# Design review: a minibinder against a Streptomyces family I36 peptidase inhibitor

The target is a peptidase inhibitor family I36 protein from Streptomyces, or possibly one domain of it.

Target sequence: MKTFRTLLTTAATVTAGVALVMTPGTAEAVQKAWDCPSGYVCLYTKSGGTGQRCYTDISITQWTTPSCNTVKFQSSFNNGTVSGGVNHVHAYTKYSYGGGDYHLVRGNKGRLTSDEHPTGISIKSIKWTSS

Starting 63-residue minibinder: QEEEEMERYKRILRAAAASAGKNELLLQRILQTMREAFGEGNPERQDRFSQDIREIQAERDAQ

Predicted structure:
């Protein structure tokens, strides 16, 4: 009766322990640019679709995430789907569709900085439209 | 069968939106809440509800 020698080969659980080393924290060192779920418009606090991301798939009169109402955005990505027809975005600098109006066409990855707004613009409401 | 159910949900979303009247913030919150409840962890349903909500909001904006 030599069944406990097979237990020594199951001590290859040490190799199973090695498997836990796989991919921990891979996200902590790298930010993927333009990460925007399908059907959403995304605004980013840095150029090139990086930094803090604020996003919505419906029209909003204010951000429900408080920090999104206080930051300035430097880039945008309208990743709205073609289905349904309501896939254009108007981004507004004030609550409830007030203030400046920035038209973000579906599929467009845009810059929101300019000589007038070198650190970006405050966007506080989003309206989805058909044009 | 699935399409009929989704159309029924869309009618319910419209009725709920009507109850918000002219209160845009209330409308937003009602529609978001219903999307979460009806879509309950189903990404395909969630996407369809978001499309329907955008349509309902756009219709109201056009008056």
């Amino acid at each position: 009766m030599k069944t406990f020698r097979t237990l020594l080969t199951t001590a290859a659980t040490v190799t199973a322990g090695v498997a836990l080393v796989m991919t921990p924290g891979t996200a902590e060192a790298v930010q993927k640019a333009w990460d925007c779920p399908s059907g959403y418009v995304c605004l980013y606090t840095k150029s090139g679709g990086t930094g803090q991301r604020c996003y919505t798939d419906i029209s909003i009169t204010q951000w429900t995430t408080p920090s999104c109402n206080t930051v300035k955005f430097q880039s945008s990505f309208n990743n709205g789907t073609v289905s349904g027809g309501v896939n254009h975005v108007h981004a507004y600098t004030k609550y409830s569709y007030g203030g400046g109006d920035y038209h973000l066409v579906r599929g467009n990855k845009g810059r929101l900085t300019s000589d007038e707004h070198p650190t970006g613009i405050s966007i506080k409401s989003i309206k989805w439209t058909s044009s | 069968q699935e399409e009929e159910e989704m159309e029924r949900y869309k009618r319910i979303l419209r009725a709920a939106a009507a109850s918000a009247g002219k209160n845009e913030l209330l409308l937003q919150r009602i529609l978001q809440t219903m999307r979460e409840a009806f879509g309950e962890g189903n990404p395909e349903r969630q996407d369809r509800f978001s499309q329907d909500i955008r349509e309902i909001q756009a219709e109201r904006d056009a008056q």

The site consists mostly of target loops, which supply Ser38, Gly39, Asp57, Ile58, Ser59, Thr61, Thr81, Ser83, Val86 and Tyr97, with Lys127 and Trp128 in a strand. The binder faces it with helices 2 and 3.

Nothing here is measured: all structures and effects on binding are a model's predictions. Each round edits the reference, meaning the best binder so far, and is compared with it.

## The Asp57–Thr61 loop and Val86 of the target

Round 1 combines Gln28Tyr in helix 2 with Gln57Phe in helix 3, and is predicted to be severely damaging. In the reference, these glutamines hydrogen-bond to target Thr61 and Ser59, respectively. The variant cannot be placed reliably. The rings may crowd the loop, but neither edit can be blamed alone.

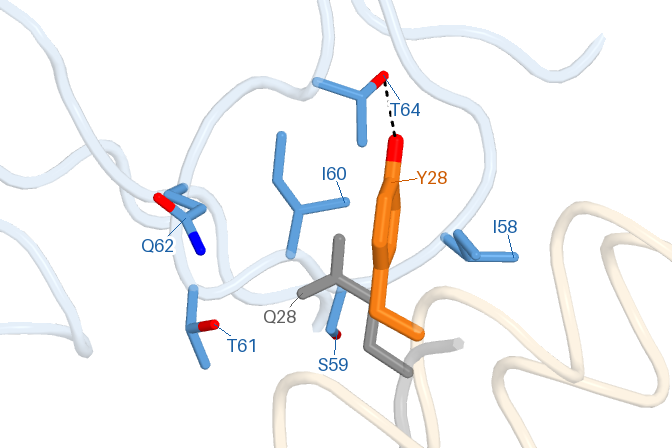
Gln28Tyr, with the old side chain gray, the new one orange and target residues, including Ile60 and Thr61, blue. Dashes in these pictures mark polar contacts in a single prediction; the discussion ignores those that don't recur across predictions.

Round 2 makes Arg54Trp and Ala58Leu in helix 3, leaving the design far less likely to bind, by the model. Binder Arg54 hydrogen-bonds to the backbone of target Asp57 and Val86 and lies against Trp128, while binder Ala58 rests on Val86. No convincing complex emerges, perhaps because tryptophan cannot reproduce arginine's bonds or leucine lacks room.

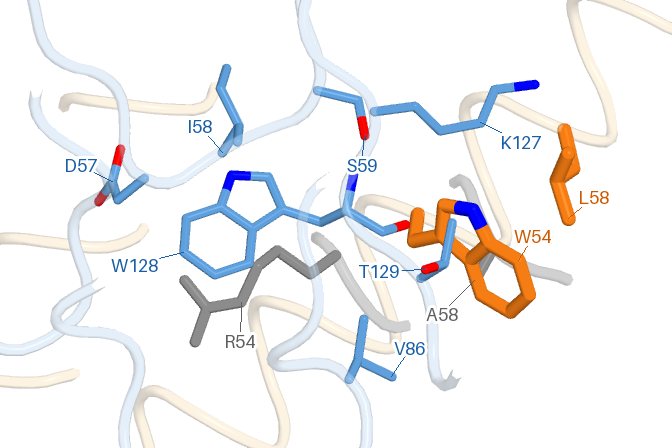
Arg54Trp and Ala58Leu beside target Asp57, Val86 and Trp128.

Round 3 tries Arg54His and Ala58Val, which are predicted to diminish binding sharply. The binding geometry is again uncertain. These replacements are smaller than the previous pair, suggesting that arginine's reach and charge matter, although valine's poor fit to helices could contribute.

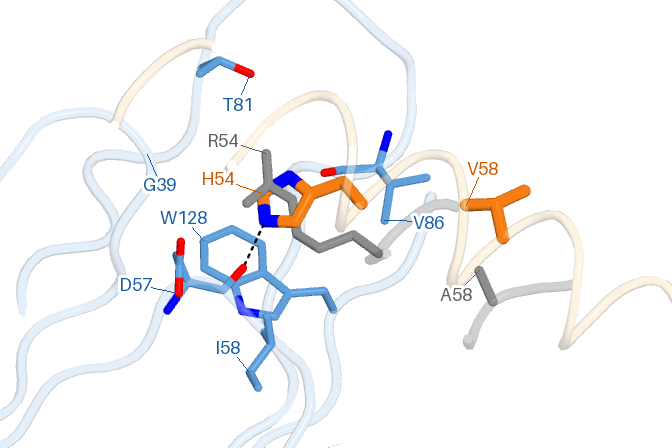
Arg54His and Ala58Val near target Gly39, Asp57, Val86 and Trp128.

Round 4, Arg35Tyr in helix 2, is predicted to be strongly deleterious. Binder Arg35 forms a salt bridge with target Asp57, which uncharged tyrosine cannot do. This edit alone leaves the model unsure where the binder sits, so the charge pair is probably an anchor.

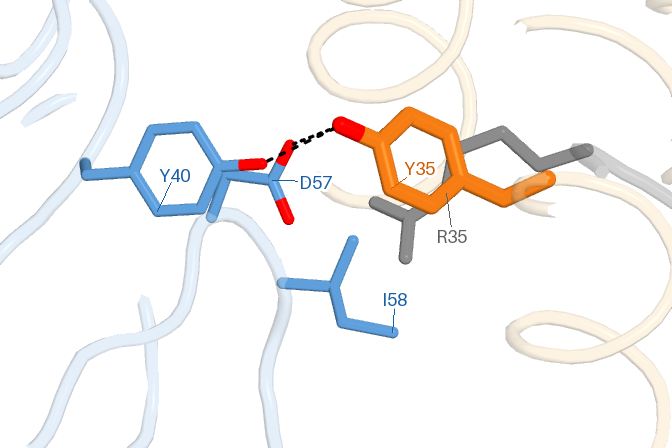
Arg35Tyr beside target Tyr40, Asp57 and Ile58.

## Target Ser83 and Lys127

Round 5, Gln51Glu in helix 3, is predicted to be neutral and is not kept. The side chain's hydrogen bond to target Ser83 disappears, as does the bond from binder Arg54 to the target Val86 backbone. Neither appears essential.

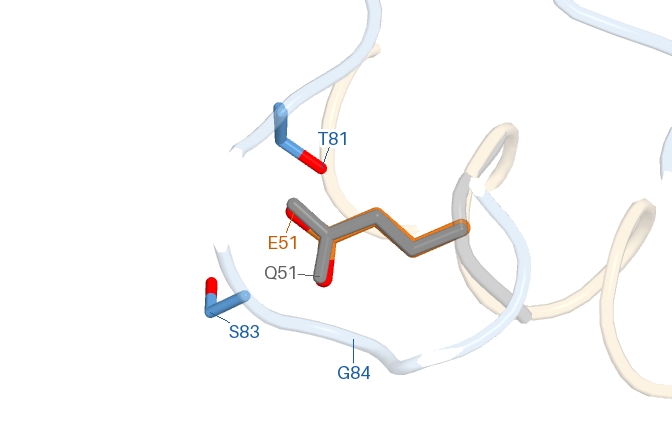
Gln51Glu near target Thr81, Ser83 and Gly84.

Round 6 introduces Asp61Gly near the end of helix 3 and is predicted to be tolerated, without gain. Binder Asp61 leans on target Lys127, whereas glycine makes no lasting contact, so this packing seems to contribute little. The reference stands.

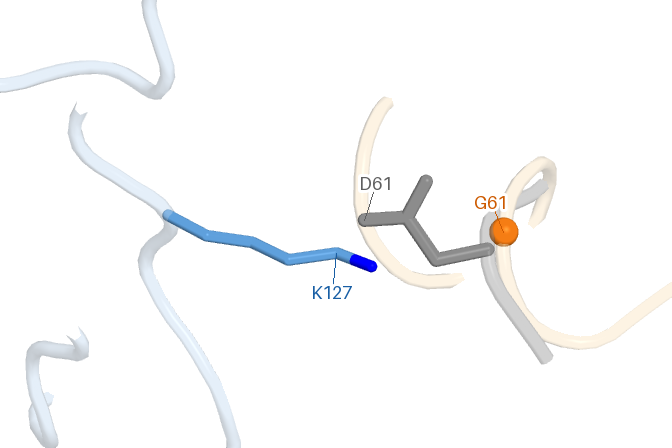
Asp61Gly beside target Lys127.

## Helix 2 and the adjoining face of helix 3

Round 7 pairs Gln28Trp with Arg54Ile, and the modelled interface deteriorates greatly. The edits remove the side chains that bond to target Thr61 and to the backbone at Asp57 and Val86, and no dependable arrangement is found. This fits a need for binder Arg54, without isolating it.

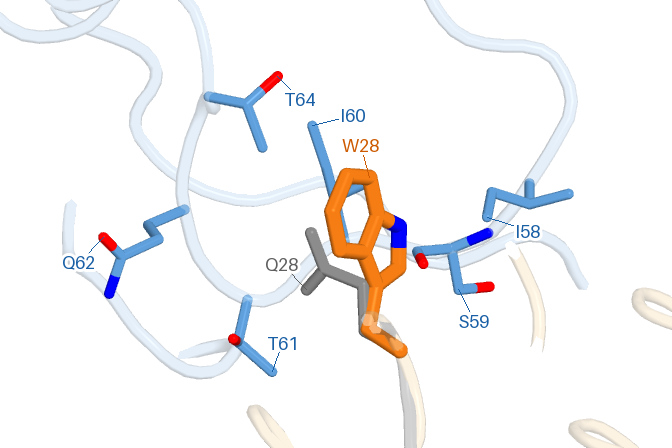
Gln28Trp, laid onto the earlier design's pose, near target Ile60, Thr61 and Gln62.

Round 8, Gly39Ala in helix 2, is predicted to be beneficial and becomes the reference. Neither residue holds a contact with the target, so contacts do not explain the gain. Alanine favors helices more than glycine does and may steady the binder's fold.

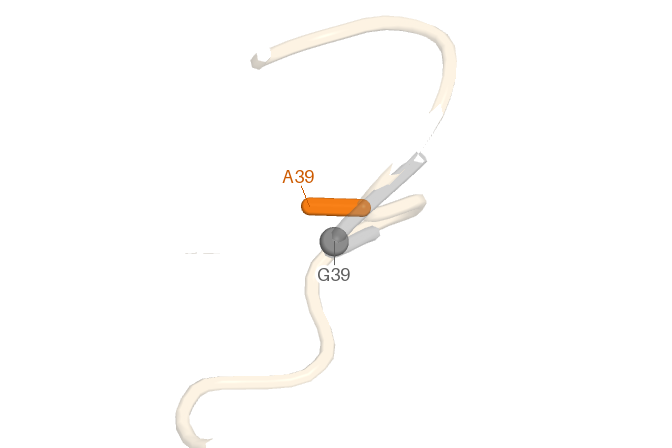
Binder Gly39Ala, with no target residue close enough to draw.

Round 9 makes Gln32Thr in helix 2 and Asp47Arg in helix 3; together they are predicted to boost binding, and both carry forward. Threonine only grazes target Ile58, where glutamine packs, and arginine just reaches target Ser38, which aspartate does not. Binder Gln28 loses its hydrogen bonds to target Thr61 and Gln62. The contacts offer little explanation, though a more positive binder may suit the region around target Asp57.

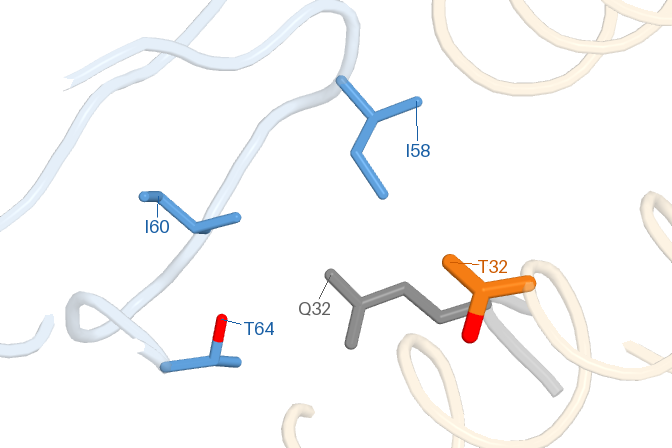
Gln32Thr near target Ile58, Ile60 and Thr64.

## Around target Asp57 and Ser38

Round 10 puts Ser50Arg and Glu55Ala in helix 3, and by the model the design is much less likely to bind. Binder Ser50 nestles against target Asp57 and hydrogen-bonds to it, while binder Glu55 only brushes target Val86. The variant has no trustworthy placement. Arginine may be too large for serine's spot despite its complementary charge, though the edits are not separated.

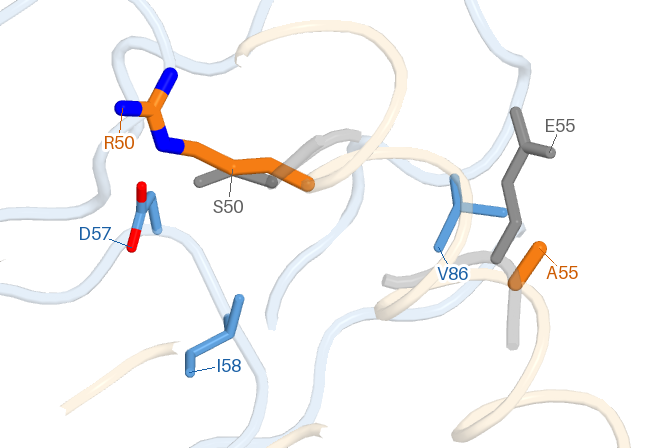
Ser50Arg and Glu55Ala with target Asp57, Ile58 and Val86.

Round 11, Arg47Tyr, is predicted to be neutral and is set aside. The ring lies against target Ser38 and Thr81, exceeding arginine's light touch, but binder Leu25 loses its packing with target Gln62. These changes may offset each other.

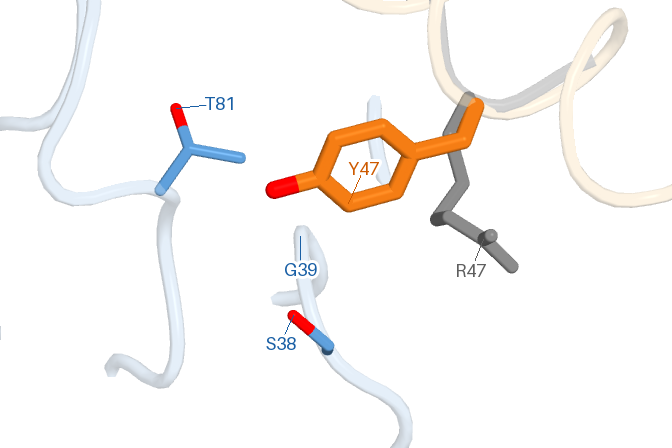
Arg47Tyr near target Ser38, Gly39 and Thr81.

Round 12 joins Arg35Trp to Gln51Asn and is predicted to be highly damaging. The model finds no reliable complex. Binder Gln51 only skims target Ser83 and Gly84 in the reference, so losing the salt bridge to target Asp57 is the likelier cause, as in round 4.

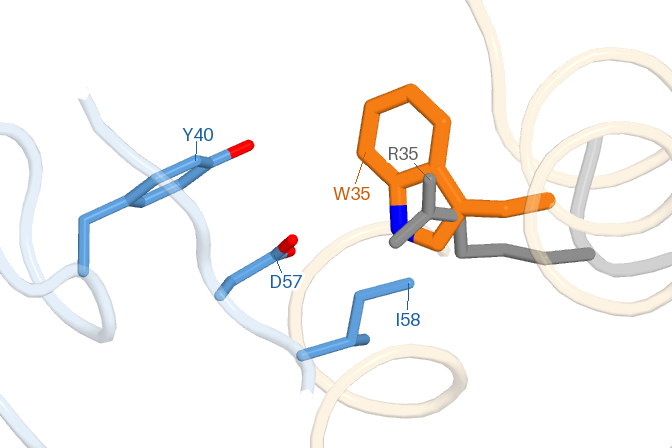
Arg35Trp beside target Tyr40, Asp57 and Ile58.

## The rim: target Lys127, Thr61 and Ser38

Round 13 makes Gln51Leu and Asp61Trp; the design is about as likely to bind, by the model, and neither edit is kept. Leucine has no stable partner, while tryptophan spreads over target Ser59, Tyr97 and Lys127. Binder Arg54 and Ala58 lose packing with target Asp57 and Val86, respectively, possibly cancelling any benefit.

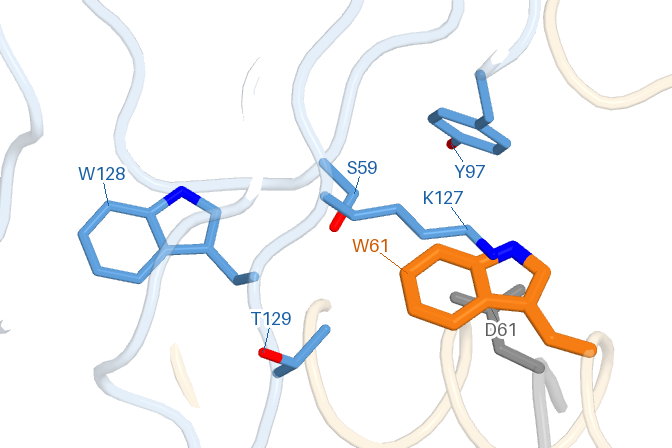
Asp61Trp with target Ser59, Tyr97 and Lys127.

Round 14, Leu25Pro in helix 2, is predicted to be neutral, leaving the reference unchanged. Packing against target Gln62 gives way to a faint contact with target Thr61. Binder Gln28 regains a bond to that threonine's backbone, while binder Glu24 stops packing against it. Proline may be acceptable because it sits early in the helix.

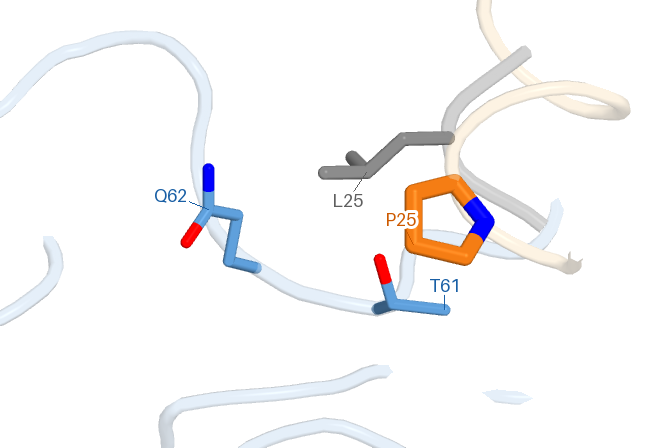
Leu25Pro beside target Thr61 and Gln62.

Round 15 combines Gln28Ala and Ala37Arg in helix 2, and the modelled interface improves, giving a new reference. Position 28 trades packing on target Ile60 for a light touch on Ile58, and position 37 has no steady contact before or after. Binder Asp61 gains a salt bridge with target Lys127, while binder Gln57 loses its bond to the target Ser59 side chain. A smaller residue at 28 may let the binder settle differently, but neither edit is tested alone.

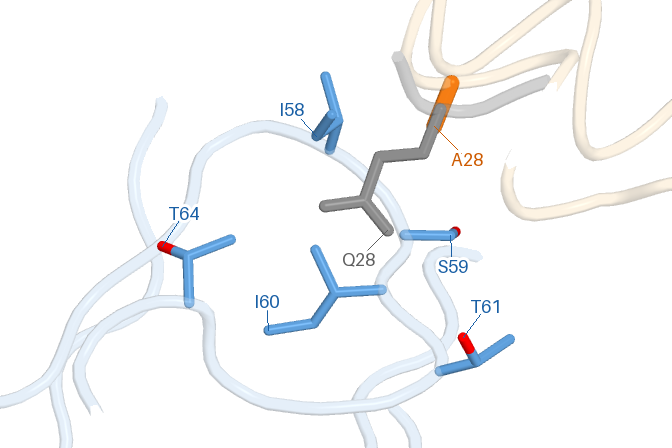
Gln28Ala near target Ile58, Ile60 and Thr61.

Round 16 pairs Ser19Ala in helix 1 with Arg47Asp, is predicted to be deleterious, and is dropped. Position 19 does not engage the target in either form. Binder Arg47 now packs against target Ser38; aspartate loses that contact, and the salt bridge to target Lys127 also goes. With round 9, this suggests that aspartate is the poorer choice at 47.

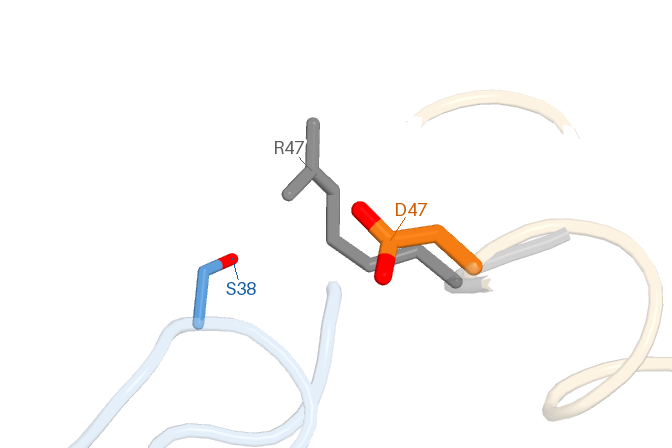
Arg47Asp beside target Ser38.

## Helix 2 at target Ile58

Round 17, Ala28Gly, is predicted to diminish binding, so alanine stays. The slight contact with target Ile58 vanishes, although binder Arg54 gains packing there. Glycine may cost both a useful methyl group and helix stability.

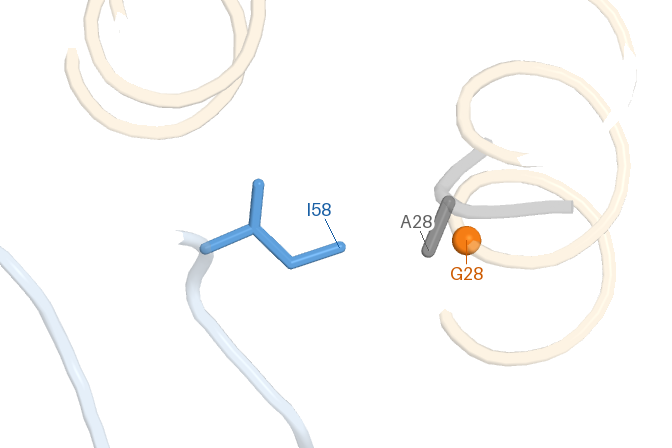
Ala28Gly beside target Ile58.

## The whole interface

The best design is that of round 15, carrying Gln28Ala, Gln32Thr, Ala37Arg, Gly39Ala and Asp47Arg. By the model, it is far more likely to bind than the start, and its interface is confidently predicted.

Final sequence: QEEEEMERYKRILRAAAASAGKNELLLARILTTMRERFAEGNPERQRRFSQDIREIQAERDAQ

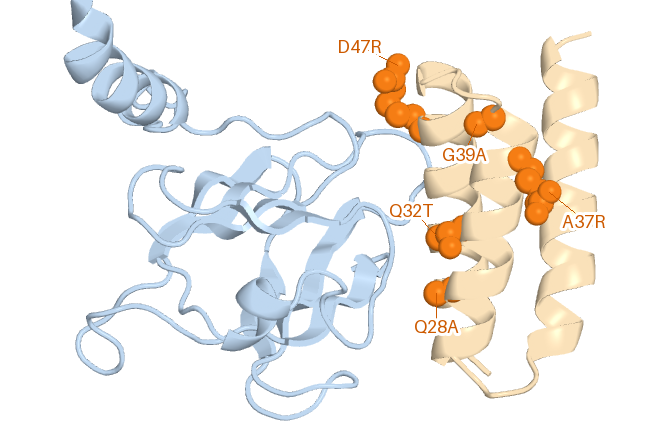
The final complex, with the target pale blue, the binder pale orange and side chains that differ from the start as orange spheres.

The predictions favor a polar core around target Asp57: binder Arg35 for the salt bridge, a small hydrogen-bonding Ser50, and Arg54 reaching the backbone of target Gly39, Asp57 and Val86. Of these, only Arg35 is tested alone. Alongside them, binder Ile53 covers target Ile58, binder Gln57 bonds to the target Ser59 backbone, and binder Ala58 fits against target Val86.

At the rim, binder Glu24 bonds to target Tyr97, and binder Asp61 pairs with target Lys127. Binder positions 25, 51 and 61 accept substitutions in earlier references, without predicted gain. The model favors alanine over glycine at binder positions 28 and 39, and apparently arginine or tyrosine over aspartate at 47. It argues against replacing the core arginines or enlarging Ser50 and, on paired edits only, against aromatic rings at binder positions 28 and 57 or larger side chains at 58.